# Side-chain swaps in a minibinder for a TerB family protein

The target is a TerB family tellurite resistance protein from Flavobacteriaceae, possibly just one domain of it.

Target sequence: MDKIGLFSKELSNLYAIAKQVNHYFNGSDISFLSDKDQAILVDYVKFSCANEEQVSRSLRNLEINPGNTTDSIVQEMTENLQEISNQSGLNEEIKAMGYMMSLNRLISYHAANIHILDYYSHEL

Starting binder sequence: RVDDDDKPVDFREVIKILKRAIDRFMRRIRGLRGGDDFDSSEEEYSSRDDDDREDRERRRRLVFDVQ

Co-folded model of the target and the binder:
């Protein structure tokens, strides 16, 4: 595998991250979050939707087929978010705090995947 | 091969666009965590970008249109 092949796989994975994020938050109940935290989540989903569109167009222009690529780390993180949102016996402030801690981990993972592409793109 | 005009998008240009977007988003989140805009009134028409406010309203509609 060469450098172009590696970047193609990484770009396909970034597409999967955005798609899985967008799919998960579609229909999520976030009413337990404060207005400020809801605004943060909404802004993240907006970024992720734009990210999906840009990456999809880029894959098409580069003639890369992402296939059925999935990101298992995002899968685990969104499952954890779902488990937190489903807890019924927890104090709502504690539930919201735990949710936002997990959301911030997801956002950081998403950003890291973009930043590593940027760092290594100078090798091309 | 084409020189200037019809060059296809390459990896570096795509990645720059993505990096600028994530950096702008992270800056916006830092402002929201500061709490200033949430607490304060939107005073007057500034000829600055009101993009964040309209985008926030647009995003909330998308979230509500689920299922």

Nothing here was measured: every structure and every effect on binding is a computed prediction.

## The flanks of the binder's first helix

Trial 1. Binder Leu32 rests on target Ala39 and Ile40, while binder Val63 has no lasting contact. After L32F/V63A, does predicted binding fall below that of the incumbent, the best design so far?

Result: No, it stays about level, and the starting design remains the incumbent. In a different pose, Phe32 trades that packing for a backbone hydrogen bond to target Lys36, and Ala63 stays free.

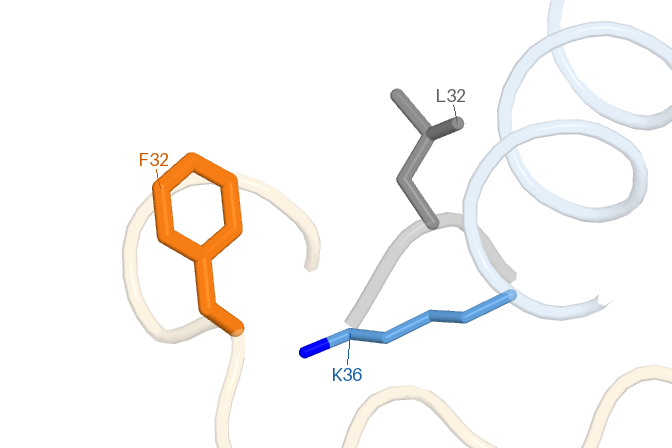
L32F near target Lys36, with the old binder laid onto the new pose; in close-ups the old side chain is gray, the new one orange and target residues blue. Here and below, any dashes link polar atoms that lie close in one sampled model; the text goes by what most predictions agree on, which may be fewer bonds.

Trial 2. Binder Val9 grazes target Asn61 and Leu62, Arg12 grazes target Ser121 and Leu124, and Asp23 hydrogen-bonds to target His115. How does V9I/R12Q/D23Y bind compared with the incumbent?

Result: It is predicted to bind more weakly, with no reliable pose. Losing the Asp23 hydrogen bond may matter, but the swaps cannot be separated.

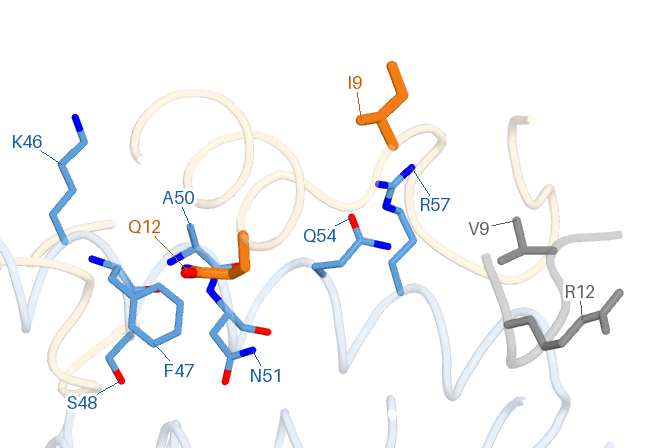
V9I/R12Q laid onto the earlier pose, with target residues including Phe47, Asn51 and Gln54.

Trial 3. Binder Arg33 hydrogen-bonds to target Asn104. Does R33F strengthen binding?

Result: No, predicted binding stays about the same. Phe33 finds no steady partner, and the pose shifts. Binder Leu18 gains target Asn51 and Ile114 while other packing lapses, so the hydrogen bond appears dispensable.

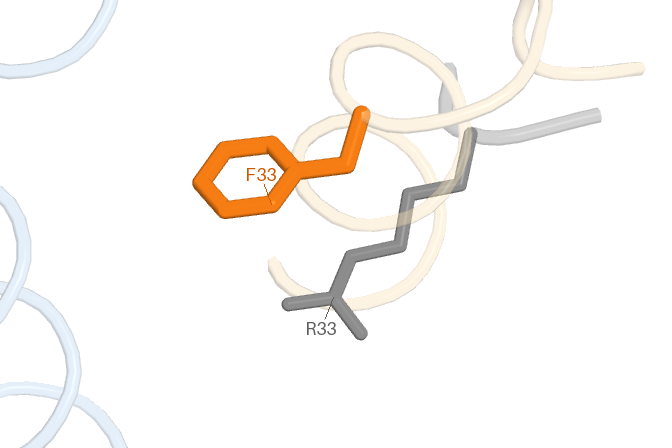
R33F with the old binder laid onto the new pose and no target residue near enough to draw.

## The helix face against the target

Trial 4. Binder Lys19 lies against target Asp118. What verdict would you give K19H?

Result: Unfavourable; predicted binding goes down, and the binder cannot be placed with confidence. Histidine is shorter and mostly uncharged, so this design may miss lysine's attraction to the aspartate.

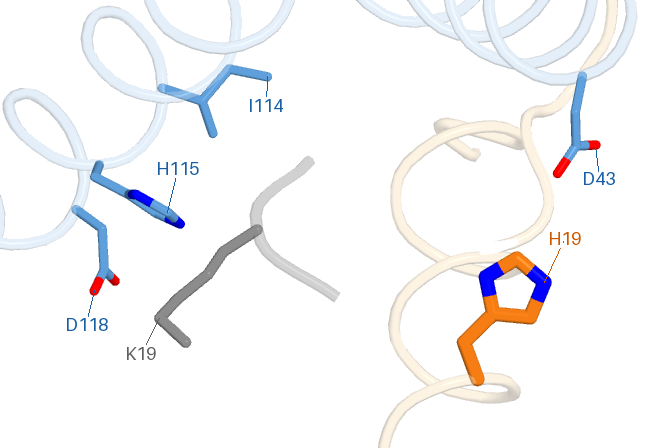
K19H laid onto the earlier pose, with target Asp43, Ile114, His115 and Asp118.

Trial 5. Binder Ala21 sits against target Phe47. If we swap in A21P, does the binder hold on any differently?

Result: Yes, it is predicted to lose hold, and its placement becomes uncertain. Proline lacks a backbone NH and probably disrupts the middle of the helix.

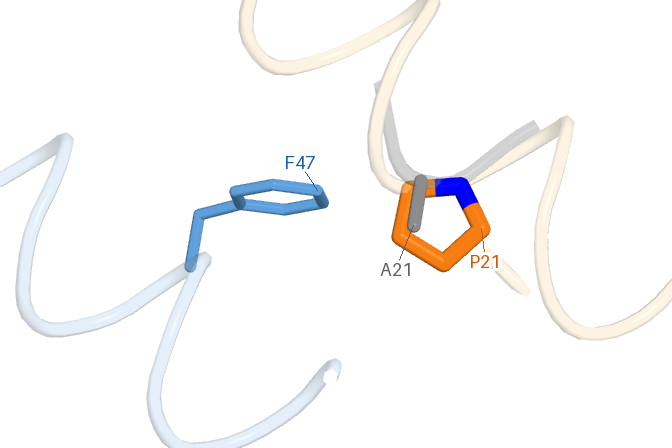
A21P beside target Phe47.

Trial 6. Binder Phe11 fills a largely nonpolar patch of target Ile4, Phe7, Ser8, Leu11, Leu62, Ile64 and Leu124. Binder Ile29 touches target Ile40, and Arg59 has no steady partner. Does F11I/I29K/R59I bind more tightly than the incumbent?

Result: No, predicted binding is essentially unchanged. In a shifted pose, Ile11 keeps target Phe7, Leu11 and Leu62. Lys29 touches target Ile40 and Ile107 and hydrogen-bonds to Asn104, while Ile59 meets target Val42 and Lys46. These gains may offset losses such as binder Phe25 leaving target Phe47.

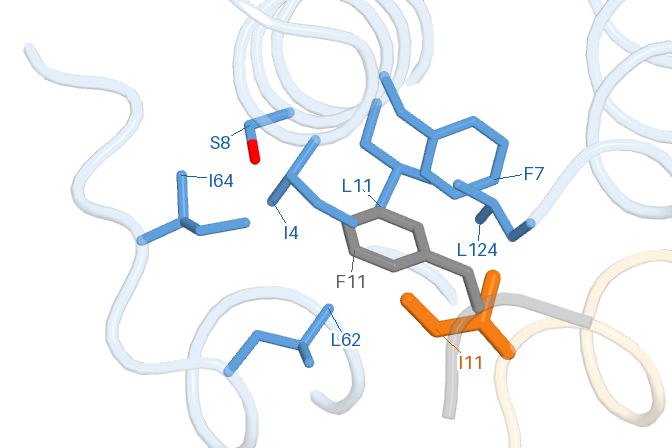
F11I among target residues including Phe7, Leu11, Leu62 and Leu124.

Trial 7. Binder Leu18 nestles against target Gln54 and Val55. After L18N, does binding go down?

Result: Yes, predicted binding drops, and no dependable pose emerges. A polar amide probably suits this largely greasy spot poorly, since burying it costs hydrogen bonds to water.

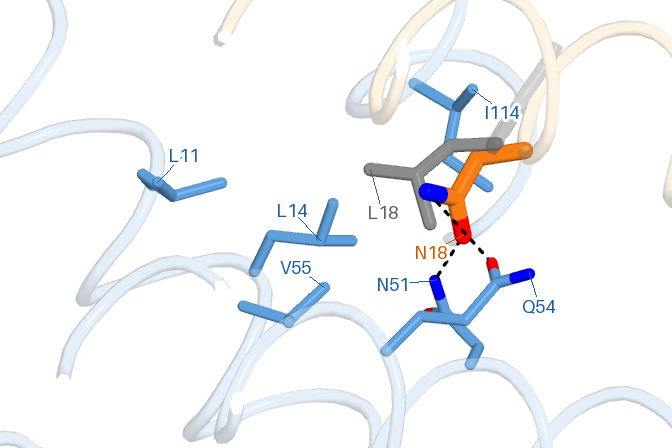
L18N with target residues including Leu14, Gln54, Val55 and Ile114.

Trial 8. Binder Phe11 occupies the patch around target Phe7, and Ile22 contacts target Phe47, Ala111 and Ile114. How does F11I/I22L bind compared with the incumbent?

Result: It is predicted to bind far more tightly and becomes the incumbent. Ile11 touches target Phe7, Leu62 and Leu124, while Leu22 keeps the old partners and adds His115. As the pose shifts, binder Arg12 gains target Leu124 and Ile15 gains Ser121, although the Asp23 hydrogen bond and Ala21's packing lapse.

Leucine favours helices more than isoleucine does and may seat this one better. F11I brought no gain in trial 6, which hints at Leu22, but neither swap is tested alone.

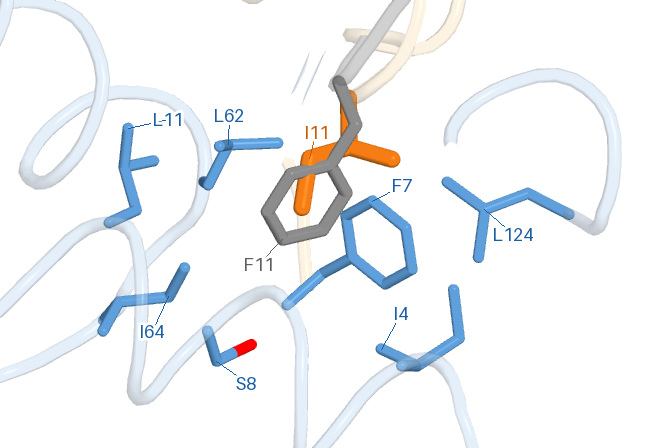
F11I with target residues including Ile4, Phe7, Leu62 and Leu124.

Trial 9. Binder Ile11 touches target Phe7, Leu62 and Leu124. Binder Phe25 lies on target Asp43, Tyr44, Phe47 and Ile107, and Arg28 forms a salt bridge with Asp43. Does I11V/F25W/R28Y strengthen binding?

Result: No, predicted binding gets much weaker, with no trustworthy pose. Valine may underfill its patch, tryptophan may crowd its site, and tyrosine cannot keep the salt bridge. Any of these could contribute.

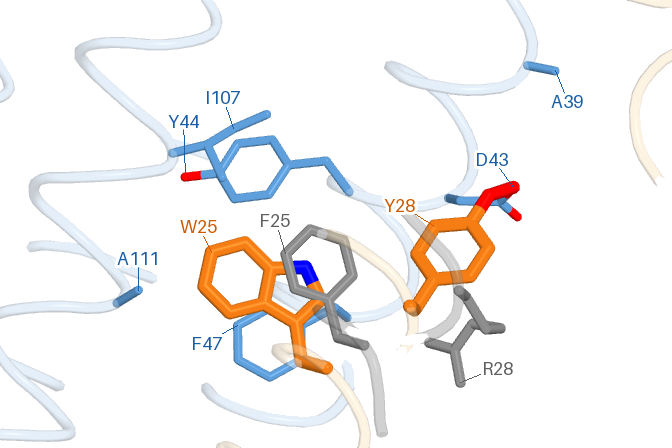
F25W/R28Y with target residues including Asp43, Tyr44, Phe47 and Ile107.

Trial 10. Binder Val14 contacts target Leu11 and Ser58, and Lys19 contacts target His115 and Asp118. What verdict would you give V14A/K19H?

Result: Neutral; predicted binding is flat, and the incumbent stays. Ala14 only brushes target Ser58, while His19 lies against target Ile114 and Asp118 and hydrogen-bonds to His115. Given trial 4, the cost of histidine seems to depend on the surrounding design.

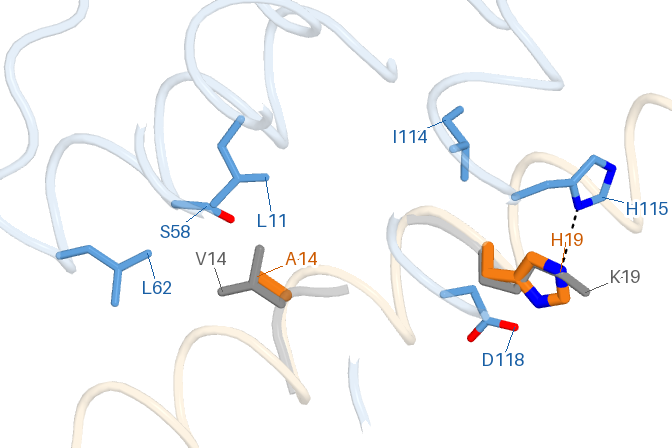
V14A/K19H with target residues including Leu11, Ser58, His115 and Asp118.

## The helix and outlying positions

Trial 11. Neither binder Val2 nor Val63 keeps in contact with the target. If we swap in V2A/V63D, does the binder hold on any differently?

Result: Not really; the predicted hold is much as before. The pose shifts and binder Val14 leaves target Leu11. Neither new residue engages the target, which probably explains the tolerance.

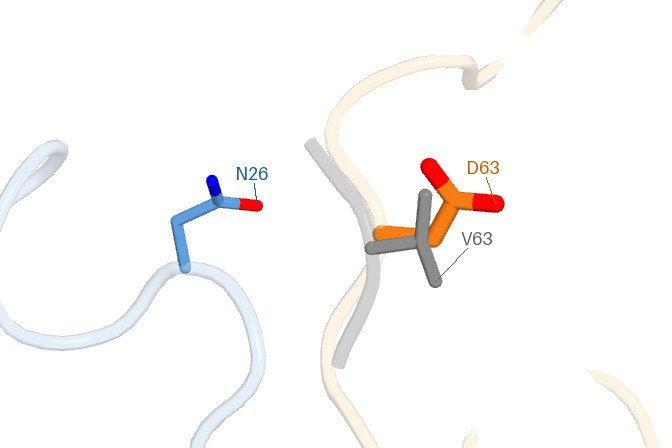
V63D near target Asn26.

Trial 12. Binder Val14 contacts target Leu11 and Ser58, Ala21 now only skims target Phe47, and Glu57, in the binder's second helix, has no steady partner. Does V14L/A21M/E57N bind more tightly than the incumbent?

Result: Yes, it is predicted to bind more tightly and takes over as incumbent. Leu14 keeps the old partners and adds target Gln54 and Val55. Met21 spreads over target Phe47, Ala50 and Gln54, while Asn57 stays free. In the shifted pose, binder Leu18 trades target Gln54 for the target's Leu14 and Asn51, and Ile11 leaves target Leu62. The longer nonpolar side chains plausibly fill spare room, though no swap is isolated.

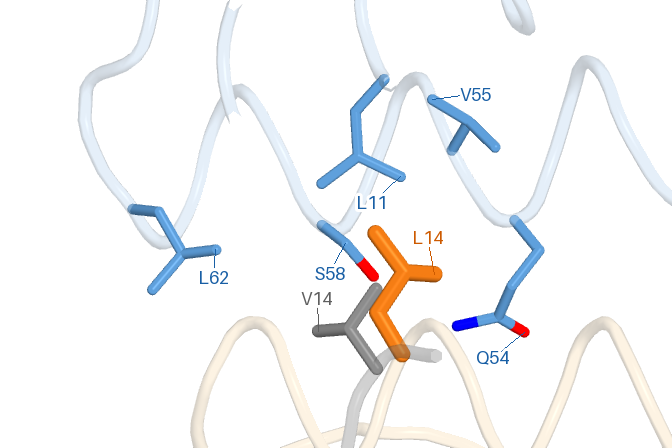
V14L with target Leu11, Gln54, Val55, Ser58 and Leu62.

Trial 13. Binder Arg58, in a loop, has no lasting target contact. After R58M, does binding go down?

Result: No, predicted binding stays level. Met58 reaches target Val42, but binder Arg61 loses its hydrogen bond to the backbone of target Gly27, and binder Leu62 leaves target Leu41. The changes may cancel.

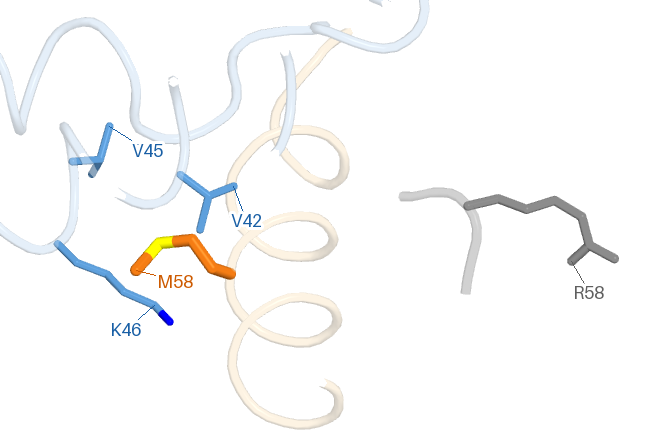
R58M with target Val42, Val45 and Lys46, the old binder laid onto the new pose.

Trial 14. Binder Arg12 grazes target Ser121, His122 and Leu124, and Ile29 grazes target Ile40 and Asp43. Binder Leu14 contacts target Leu11, Gln54, Val55 and Ser58. How does R12E/L14M/I29V bind compared with the incumbent?

Result: It is predicted to bind more weakly. Glu12 rests on target Ser121 and Val29 on Ile40, while Met14 keeps only target Leu11 and Ser58. Poorer filling there may contribute, although alanine was tolerated in trial 10. So may the new negative charge in the region of target Asp118.

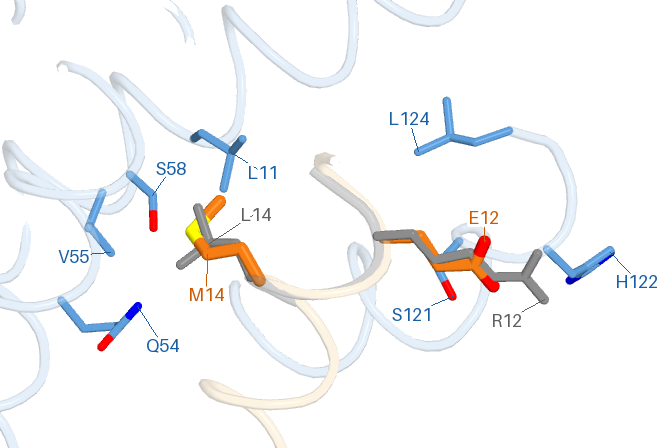
R12E/L14M with target residues including Leu11, Val55, Ser58, Ser121 and Leu124.

Trial 15. Binder Pro8 lightly touches target Gln54 and Ser58. Does P8A strengthen binding?

Result: Yes, predicted binding strengthens, and this variant becomes the incumbent. Ala8 rests on target Leu124, and binder Lys7 and Asp10 gain target Leu62. Replacing proline probably lets the start of the helix settle against the target, even though it brings binder Asp4 near the like-charged target Asp2.

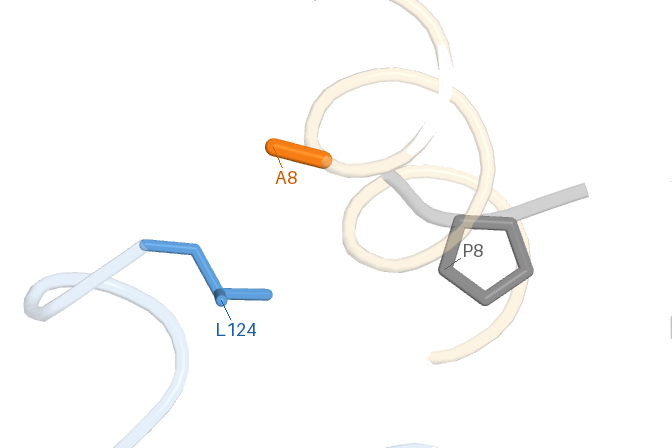
P8A beside target Leu124, with the old binder laid onto the new pose.

## The helix's C-terminal end and the loop

Trial 16. Binder Ile29 rests on target Ile40, and Arg58 has no steady partner. What verdict would you give I29K/R58E?

Result: Neutral; predicted binding is flat. Glu58 stays free. Lys29 keeps target Ile40 and hydrogen-bonds to Asn104, but binder Arg33 loses its own bond to that residue, so one donor seems simply to replace another.

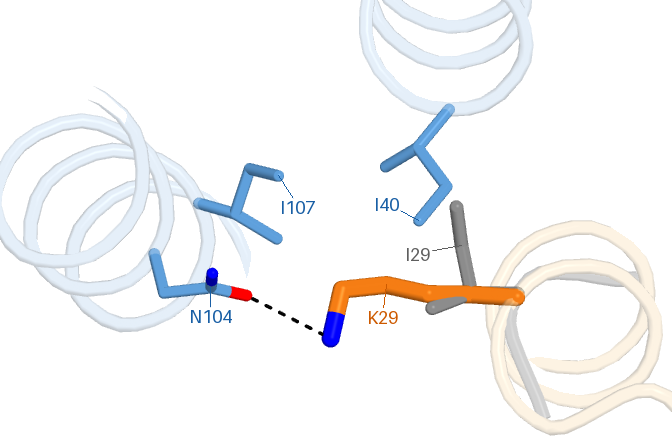
I29K with target Ile40, Asn104 and Ile107.

Trial 17. Binder Phe25 lies on target Asp43, Tyr44, Phe47 and Ile107. If we swap in F25L, does the binder hold on any differently?

Result: Not really; the predicted hold is about the same, and Phe25 stays. Leu25 keeps those partners except Ile107. Binder Arg33 gains target Ile40, while Leu18 leaves target Leu14. The site seems to accept nonpolar bulk without an aromatic ring.

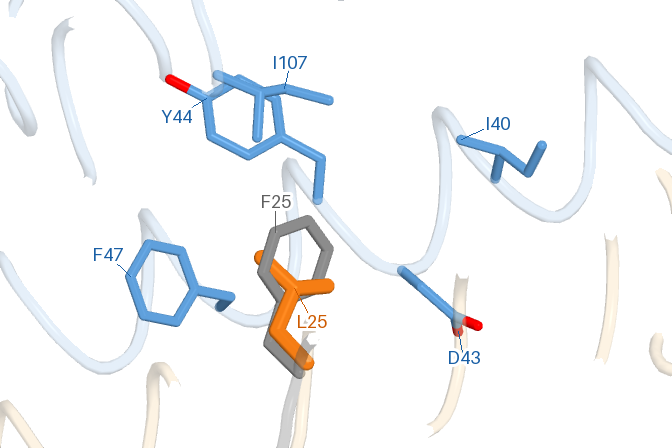
F25L with target Ile40, Asp43, Tyr44, Phe47 and Ile107.

Trial 18. Binder Arg61 hydrogen-bonds to the backbone of target Gly27 and leans on target Asp29. Does R61A bind more tightly than the incumbent?

Result: No, predicted binding is essentially unchanged. Ala61 has no steady partner, the pose shifts, and binder Leu62 leaves target Phe25. These loop contacts apparently contribute little.

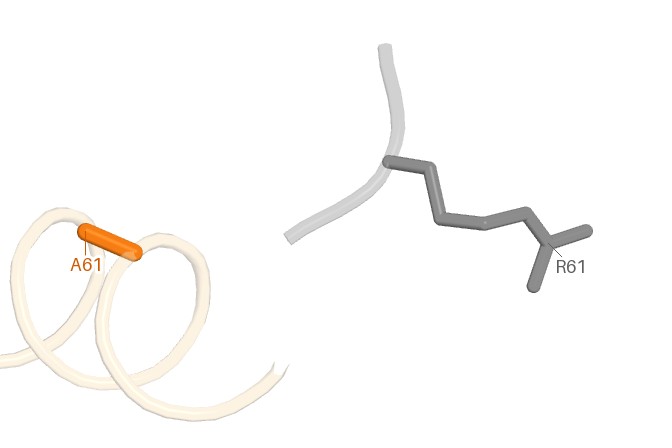
R61A with the old binder laid onto the new pose and no target residue near enough to draw.

## The whole interface

The best design is the incumbent from trial 15, carrying P8A/F11I/V14L/A21M/I22L/E57N. It is predicted to bind far better than the start, with a confidently modelled interface.

Final binder sequence: RVDDDDKAVDIRELIKILKRMLDRFMRRIRGLRGGDDFDSSEEEYSSRDDDDREDRNRRRRLVFDVQ

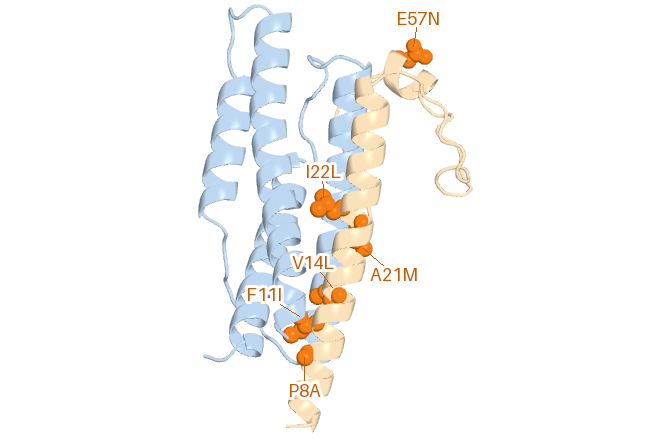
The final complex, with the target pale blue, the binder pale orange and side chains that differ from the start as orange spheres.

The predictions favor an unbroken helix with a nonpolar face. Binder Ile11 and Ile15 cover target Phe7, while binder Leu14 and Leu18 meet target Val55 and its neighbours. Binder Met21, Leu22 and Phe25 surround target Phe47. Medium-sized aliphatic side chains suit most of this face, and position 25 takes phenylalanine or leucine. Alanine is preferred to proline at position 8.

At the rim, the modelled binder keeps Lys19 beside target Asp118 and Arg28 paired with target Asp43, though lysine's importance varies and Arg28 is never changed alone. The tested swaps at binder positions 32, 33, 58, 61 and 63 make little predicted difference.

The predictions argue against proline within the helix and a polar residue such as asparagine at position 18. The combinations V9I/R12Q/D23Y, I11V/F25W/R28Y and R12E/L14M/I29V are also disfavored, although no single swap in them can be blamed.